Scientist: The target is a DUF302 domain-containing protein from Acinetobacter.

Target sequence: MKKIFLSSLILFLSSSTFAANCSITYKASETLSSAIEKEGFTFDNYEKLCQRLKQNNAGVSFSTVSQISPYQTTAAVVISLYPIGKIGMTSATTNWIRYDESRTTNAQKSTLYGVAMAGLNDLADDKNQLALMLKQVSEIRTGTK

Starting minibinder: GSKIIDYAKIPDDPEENKEFMEVMKDVIENLPDDPSEEALDLLRKIFGEIFMKEYEEYKRENQ

Folding the sequences together gives this model.
């Protein structure tokens, strides 16, 4: 009486694969998009925010103003979230303004990029605001019946 | 180098915050002549309720 079943188990070497690297889905102006494509997302709480967004199938919508005046470069950002694959965005936002006394086109682009990264890092660290915005994403997704 | 000033939130008393008011006025003065409704809505969200008051005052004085 023998119950020997020889299973030739071919182990594939996919062991180095854990959860894929997280990437943030976003909408932005061409200027901000090109800066993000070149520099990536450079804020301390990147992984924390990215995981929360992926868990909720949410993207980031950047609305921006930037200007060079005779006196300063000003960049402002309003950050909303949206349900990926749906129309709509959160009414709750995270808003940031950055002022830089430099008055060059390079300063304008770097100030815009910097304020966007500061805004994302602030959102990532604001548990209550992030939770509110993610709840709104869920409400938009489910309320389209 | 250059000075970087960040405003994460609208000040509790924006009219008493000289730097906030100067930044907002500088933005208003450098807007295109016919800003879109979307741009005005964005700026209202950024600077708060006082933005439309200051924008309308600027337009009256300069047009």
């Amino acid at each position: 009486m023998k119950k020997i079943f020889l299973s030739s188990l071919i182990l594939f070497l996919s062991s180095s694969t854990f959860a894929a690297n997280c990437s943030i889905t976003y909408k932005a102006s061409e200027t901000l998009s090109s800066a993000i494509e070149k520099e990536g997302f450079t804020f301390d709480n990147y992984e924390k925010l990215c995981q929360r967004l992926k868990q909720n199938n949410a993207g980031v919508s950047f609305s921006t103003v930037s200007q060079i005046s005779p006196y300063q470069t000003t960049a402002a950002v309003v950050i909303s979230l949206y349900p990926i694959g749906k129309i709509g965005m959160t009414s709750a936002t995270t808003n940031w303004i950055r002022y830089d006394e430099s008055r060059t086109t390079n300063a304008q682009k770097s100030t815009l990029y910097g304020v966007a990264m500061a805004g994302l890092n602030d959102l990532a660290d604001d548990k209550n605001q992030l939770a509110l915005m993610l709840k709104q994403v869920s409400e938009i997704r489910t309320g389209t019946k | 180098g250059s000075k970087i000033i960040d405003y994460a939130k609208i000040p509790d008393d924006p009219e008493e915050n000289k730097e906030f008011m100067e930044v907002m006025k500088d933005v208003i003065e450098n807007l295109p002549d016919d800003p879109s409704e979307e741009a005005l809505d964005l700026l209202r969200k950024i600077f708060g309720e006082i933005f439309m008051k200051e924008y309308e005052e600027y337009k009256r004085e300069n047009q």

All structures and effects on binding here are computed, not measured.

Are the binder replacements L31H and I46V predicted to harm or help the complex?

Colleague: They harm it. The binder's loop residue Leu31 only grazes target Gln67, while Ile46, in helix 2, rests against target Ala76, Val78 and Ile97. The variant cannot be placed reliably on the target, so its contacts don't show which replacement is responsible. The start remains the running best.

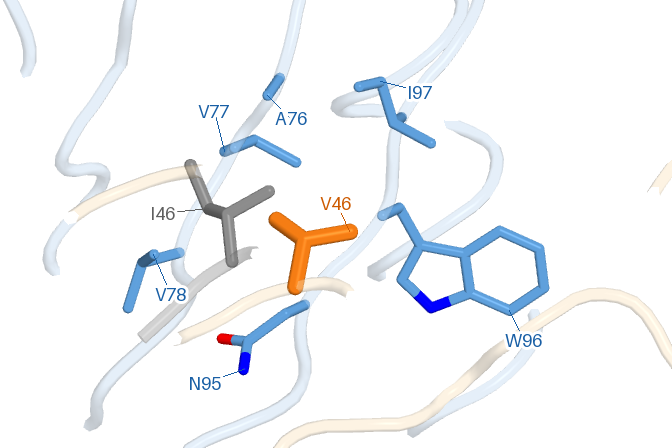
I46V near target Ala76, Val78 and Ile97, with the old side chain gray, the new one orange and target residues blue. Throughout, dashed lines are the polar contacts of just the one model drawn; the description keeps to bonds found in a majority of the models.

Scientist: Is the design with L31N and L42S a gain, a loss or neutral for binding?

Colleague: A predicted loss, so neither is kept. Leu42, in the binder's helix 2, lies against target Ser63, Thr64, Val65 and Val78. Small, polar serine plausibly covers those valines poorly, but no dependable model of the complex emerges, and L31N may contribute.

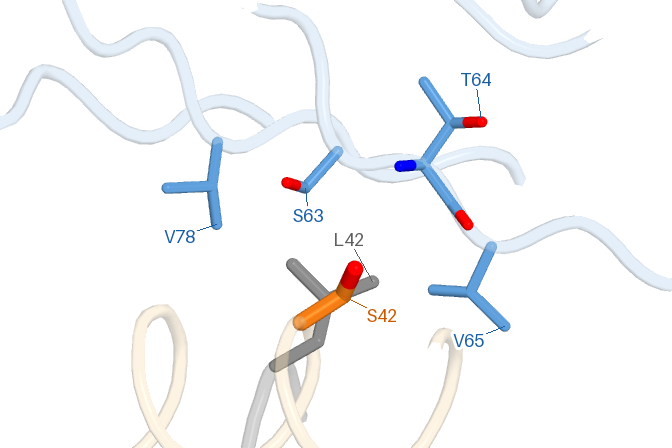
L42S beside target Ser63, Thr64, Val65 and Val78.

Scientist: Do F20L and V23E leave binding better or worse than the running best?

Colleague: Worse, by prediction, and both are dropped. In the binder's helix 1, Phe20 brushes target Ile97 and Val23 leans on target Tyr99. The new arrangement is uncertain. A charge against that aromatic ring could be costly, as could losing the phenylalanine's bulk.

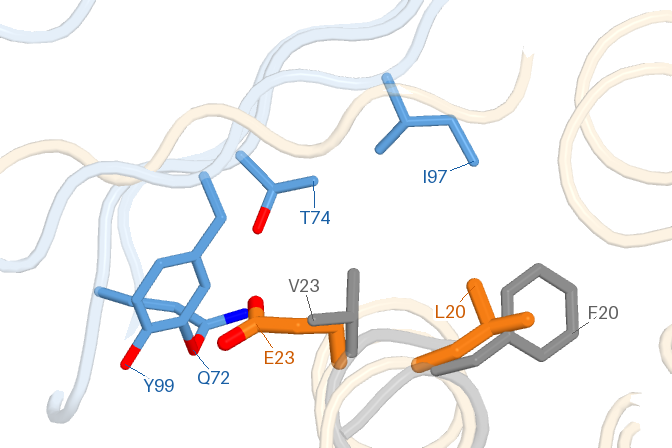
F20L and V23E laid onto the earlier pose, near target Gln72, Thr74, Ile97 and Tyr99.

Scientist: Do K3H and Y7H improve affinity?

Colleague: No, predicted affinity is steady, so the start stays. Like Lys3, the binder's His3 touches target Glu101, and it adds packing and a hydrogen bond with target Tyr99. But His7 loses Tyr7's packing and backbone pairing with target Ile97, and binder Ile5 loses its pairing with Tyr99. These changes may cancel.

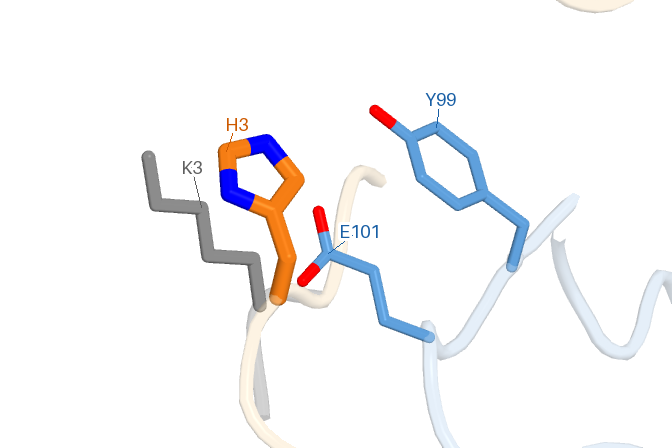
K3H beside target Tyr99 and Glu101.

Scientist: Are Y7V and D26L harmful or helpful?

Colleague: Harmful in the prediction, so both are discarded. The binder's strand residue Tyr7 lies against target Ile97, and Asp26, in helix 1, hydrogen-bonds to target Ser69 and Gln72. Leucine's side chain cannot make such bonds, and valine offers less surface than tyrosine. Either could matter, but the new contacts are unresolved.

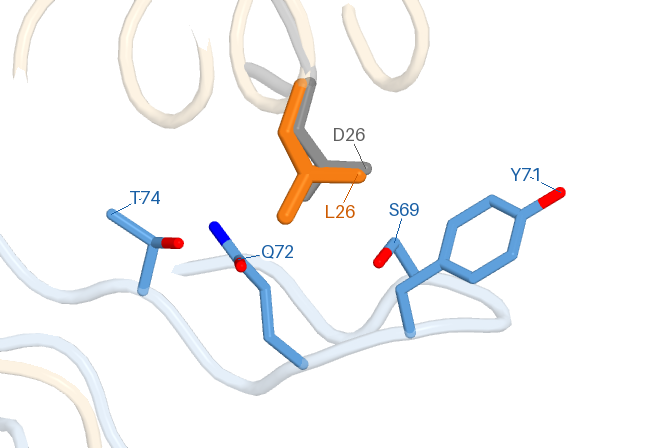
D26L laid onto the earlier pose, near target Ser69, Tyr71, Gln72 and Thr74.

Scientist: Label D26S alone as a gain, a loss or neutral.

Colleague: A predicted loss, so binder Asp26 stays. There is no trustworthy placement for this design, but it does isolate the position. Serine is shorter and uncharged, and probably cannot reproduce the carboxylate's hydrogen bonds to target Ser69 and Gln72.

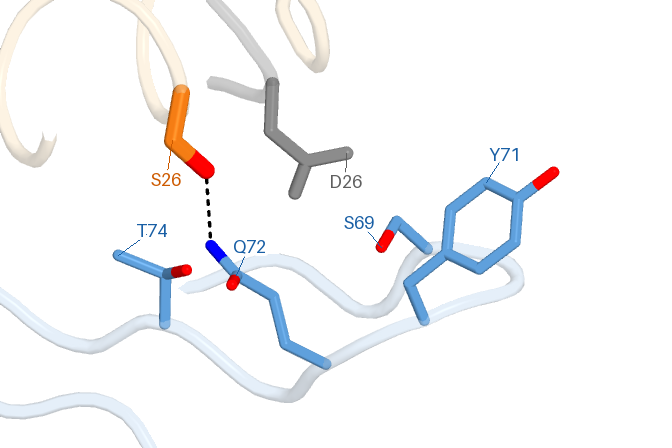
D26S beside target Ser69, Tyr71, Gln72 and Thr74.

Scientist: Tell me whether Y7F with A8G binds better or worse than the running best.

Colleague: Neither; modelled binding looks about equal, and the start is retained. The binder gives up Tyr7's backbone pairing and packing with target Ile97, along with loop residue Ala8's contact with target Trp96. Both new residues merely skim target Asn95. The contacts don't explain why this costs so little.

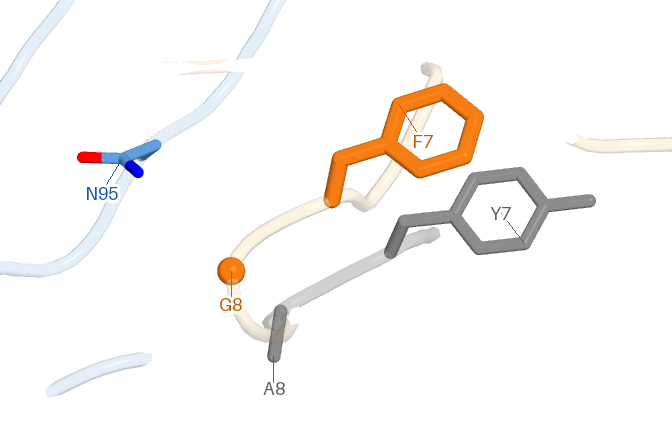
Y7F and A8G near target Asn95, with the old binder laid onto the new pose.

Scientist: Does A8G with E22R improve affinity?

Colleague: Yes, predicted affinity improves greatly, making this the running best. In the binder's helix 1, Glu22 has no stable partner on the target, whereas the longer Arg22 hydrogen-bonds to target Gln72. Gly8 keeps only a light touch on target Asn95 and Trp96. Elsewhere, binder Glu19 gains a hydrogen bond to target Tyr99 and binder Val27 settles against target Gln67, while binder Leu43 leaves target Val65. Arginine's reach is a plausible explanation, though neither replacement appears alone.

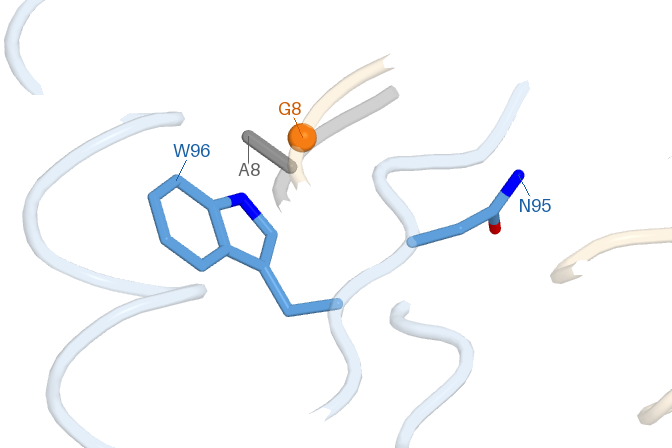
A8G beside target Asn95 and Trp96.

Scientist: Is L42I harmful or helpful to that complex?

Colleague: Helpful, by prediction, and it is carried forward. The binder's Ile42 meets the same target residues as leucine: Ser63, Thr64, Val65 and Val78. Binder Lys45 loses a backbone hydrogen bond to target Asn95, and binder Ile46 parts from Val78. Branching nearer the backbone may fit this strand surface better, but the contacts alone don't account for the gain.

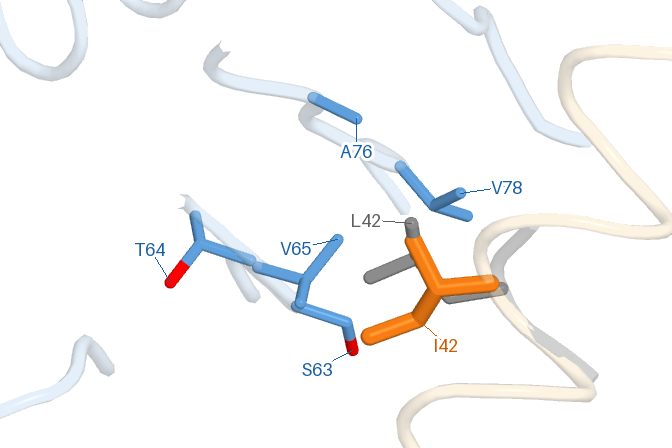
L42I beside target Ser63, Thr64, Val65, Ala76 and Val78.

Scientist: Is K3N with N30M a gain, a loss or neutral?

Colleague: A computed loss, so neither stays. Binder Asn3 trades lysine's contact with target Glu101 for packing and hydrogen bonds with target Tyr99. In the binder's helix 1, Met30 rests on target Ser69 as Asn30 does. The cause is unclear, but added hydrogen bonds evidently don't guarantee a better design.

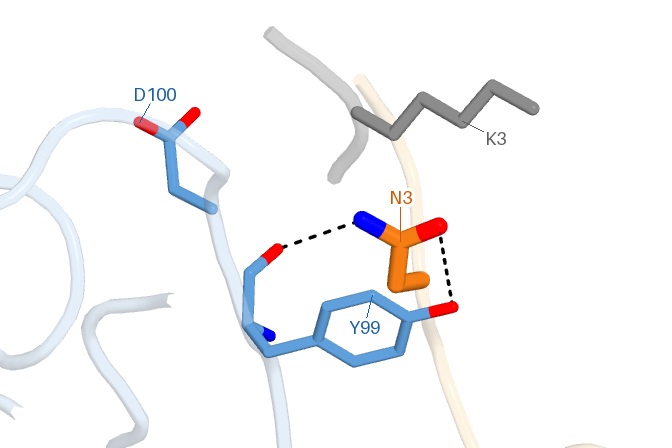
K3N near target Tyr99 and Asp100, with the old binder laid onto the new pose.

Scientist: Do I42Y and K45T leave binding better or worse?

Colleague: Far worse in the prediction, and the running best stands. Binder Ile42 covers the patch around target Val65 and Val78, and binder Lys45 also leans on Val78. The variant finds no convincing position. Tyrosine may be too bulky or threonine too short, and this design cannot separate the two.

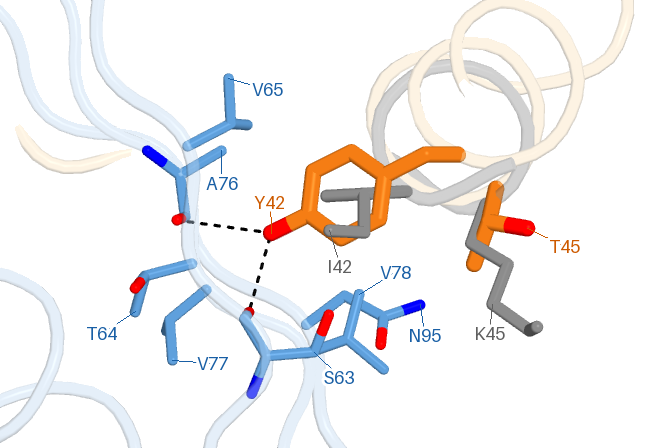
I42Y and K45T near target Ser63, Thr64, Val65, Val78 and Asn95.

Scientist: Does affinity improve with G8F and N30L?

Colleague: No, predicted affinity drops sharply, so both are set aside. Binder Gly8 sits just beside target Asn95 and Trp96, where a large ring might not fit. Binder Asn30 meets target Ser69, a polar neighbor that may suit leucine less well. Without a reliable structure, both explanations are tentative.

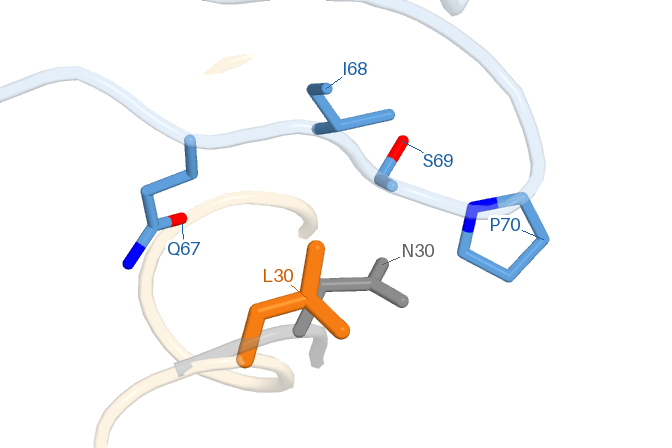
N30L beside target Gln67, Ile68, Ser69 and Pro70.

Scientist: Are I5K and I46A harmful or helpful?

Colleague: Very helpful, by prediction, and this becomes the running best. In the binder's strand, Lys5 preserves isoleucine's backbone pairing and packing with target Tyr99. Binder Ile46 touches target Ala76, Asn95, Trp96 and Ile97, while Ala46 keeps only Ile97.

The binder's Val23 and Asn30 gain backbone hydrogen bonds to target Gln72 and Gln67, respectively, and its Asp26 meets target Tyr71. In exchange, binder Asp6 and Val27 lose packing against target Arg98 and Gln67, and binder Glu19 loses its bond to Tyr99. Alanine may let the helices settle differently, but the credit belongs to the pair.

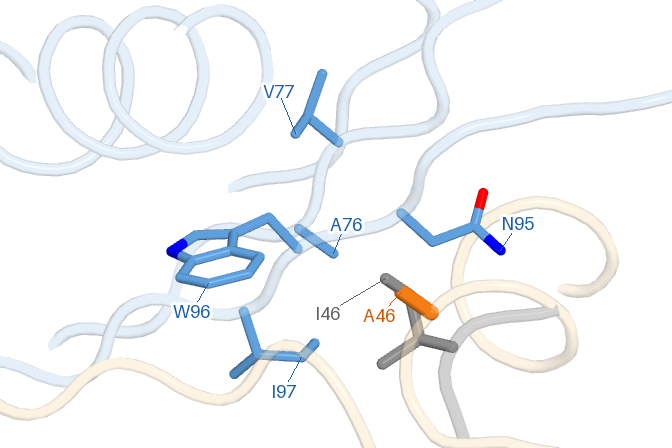
I46A beside target Ala76, Asn95, Trp96 and Ile97.

Scientist: How would you label K3Q with E19Q: gain, loss or neutral?

Colleague: Neutral for predicted binding, so neither is adopted. In the running best, binder Lys3 packs against target Glu101 and bonds to it through the backbone, and glutamine does the same. Binder residue 19, in helix 1, hardly reaches target Tyr99 either way.

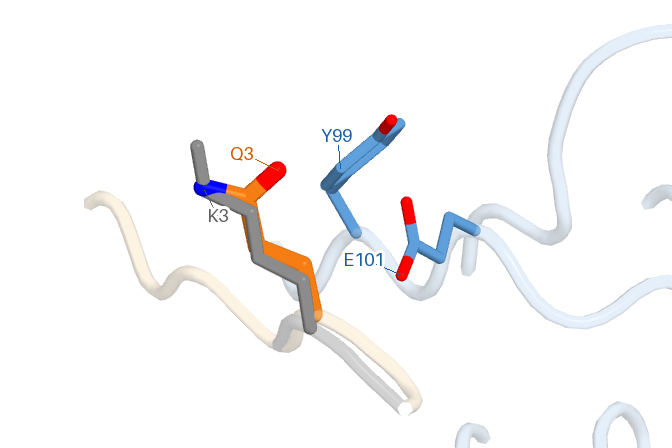
K3Q beside target Tyr99 and Glu101.

Scientist: Is binding better or worse with V27A and N30E?

Colleague: It is expected to be worse, so the running best is unchanged. In the binder's helix 1, Ala27 keeps the backbone hydrogen bond to target Gln67 but loses valine's contact with target Thr74. Binder Glu30 lies along target Gln67, Ile68 and Ser69, without Asn30's backbone bond to Gln67. Either loss could contribute.

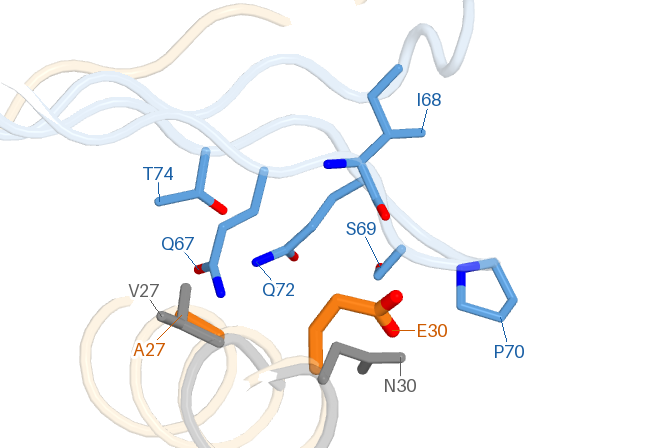
V27A and N30E near target Gln67, Ile68, Ser69 and Thr74.

Scientist: Do D6P and A39T improve affinity?

Colleague: No, predicted affinity drops, and neither is kept. The binder's strand residue Asp6 forms a salt bridge with target Arg98 and a hydrogen bond with target Trp96; proline retains only the packing against Trp96. Binder Lys3 also loses its pairing and packing with target Glu101, and binder Ile4 leaves target Asp100, suggesting that proline distorts the strand. In helix 2, binder Thr39 sits more firmly than alanine on target Val65, and binder Glu19 re-engages target Tyr99, apparently without compensating.

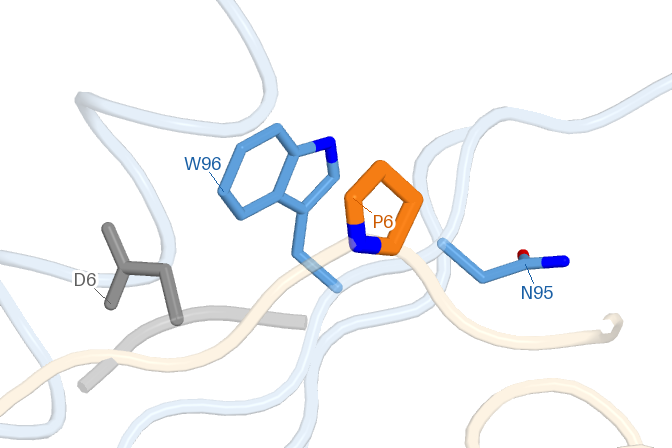
D6P near target Asn95 and Trp96, with the old binder laid onto the new pose.

Scientist: Which design is best overall?

Colleague: The one carrying I5K, A8G, E22R, L42I and I46A. Its predicted binding is far better than the start's, and its interface is modelled with confidence.

Its sequence: GSKIKDYGKIPDDPEENKEFMRVMKDVIENLPDDPSEEALDILRKAFGEIFMKEYEEYKRENQ

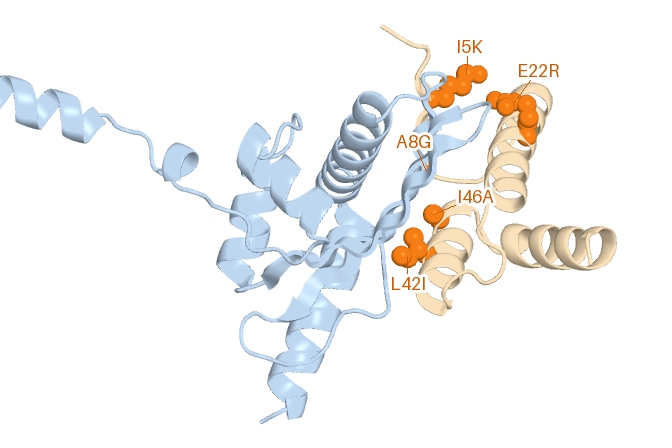
The final complex, with the target pale blue, the binder pale orange and side chains that differ from the start as orange spheres.

Scientist: What does this target want from a binder?

Colleague: The predictions favor an extended segment whose backbone pairs with target Glu101, Tyr99 and Ile97 through binder positions 3, 5 and 7. Those side chains allow some variation, while binder Asp6 supplies a negative charge opposite target Arg98.

On helix 1, they favor polar Arg22, Asp26 and Asn30 facing the target's Gln67, Ser69 and Gln72 region, with binder valines 23 and 27 against target Tyr99 and Thr74. On helix 2, they favor isoleucine at 42 over target Val65 and Val78. Small residues at binder positions 8 and 46 do well alongside Arg22 and Lys5, respectively.

They disfavor serine at binder position 26. Designs also fare worse with proline at 6, phenylalanine at 8, glutamate at 23, alanine at 27, serine or tyrosine at 42, or methionine, leucine or glutamate at 30, though each comes with a second replacement. The most direct predicted support is for aspartate at 26 and isoleucine at 42.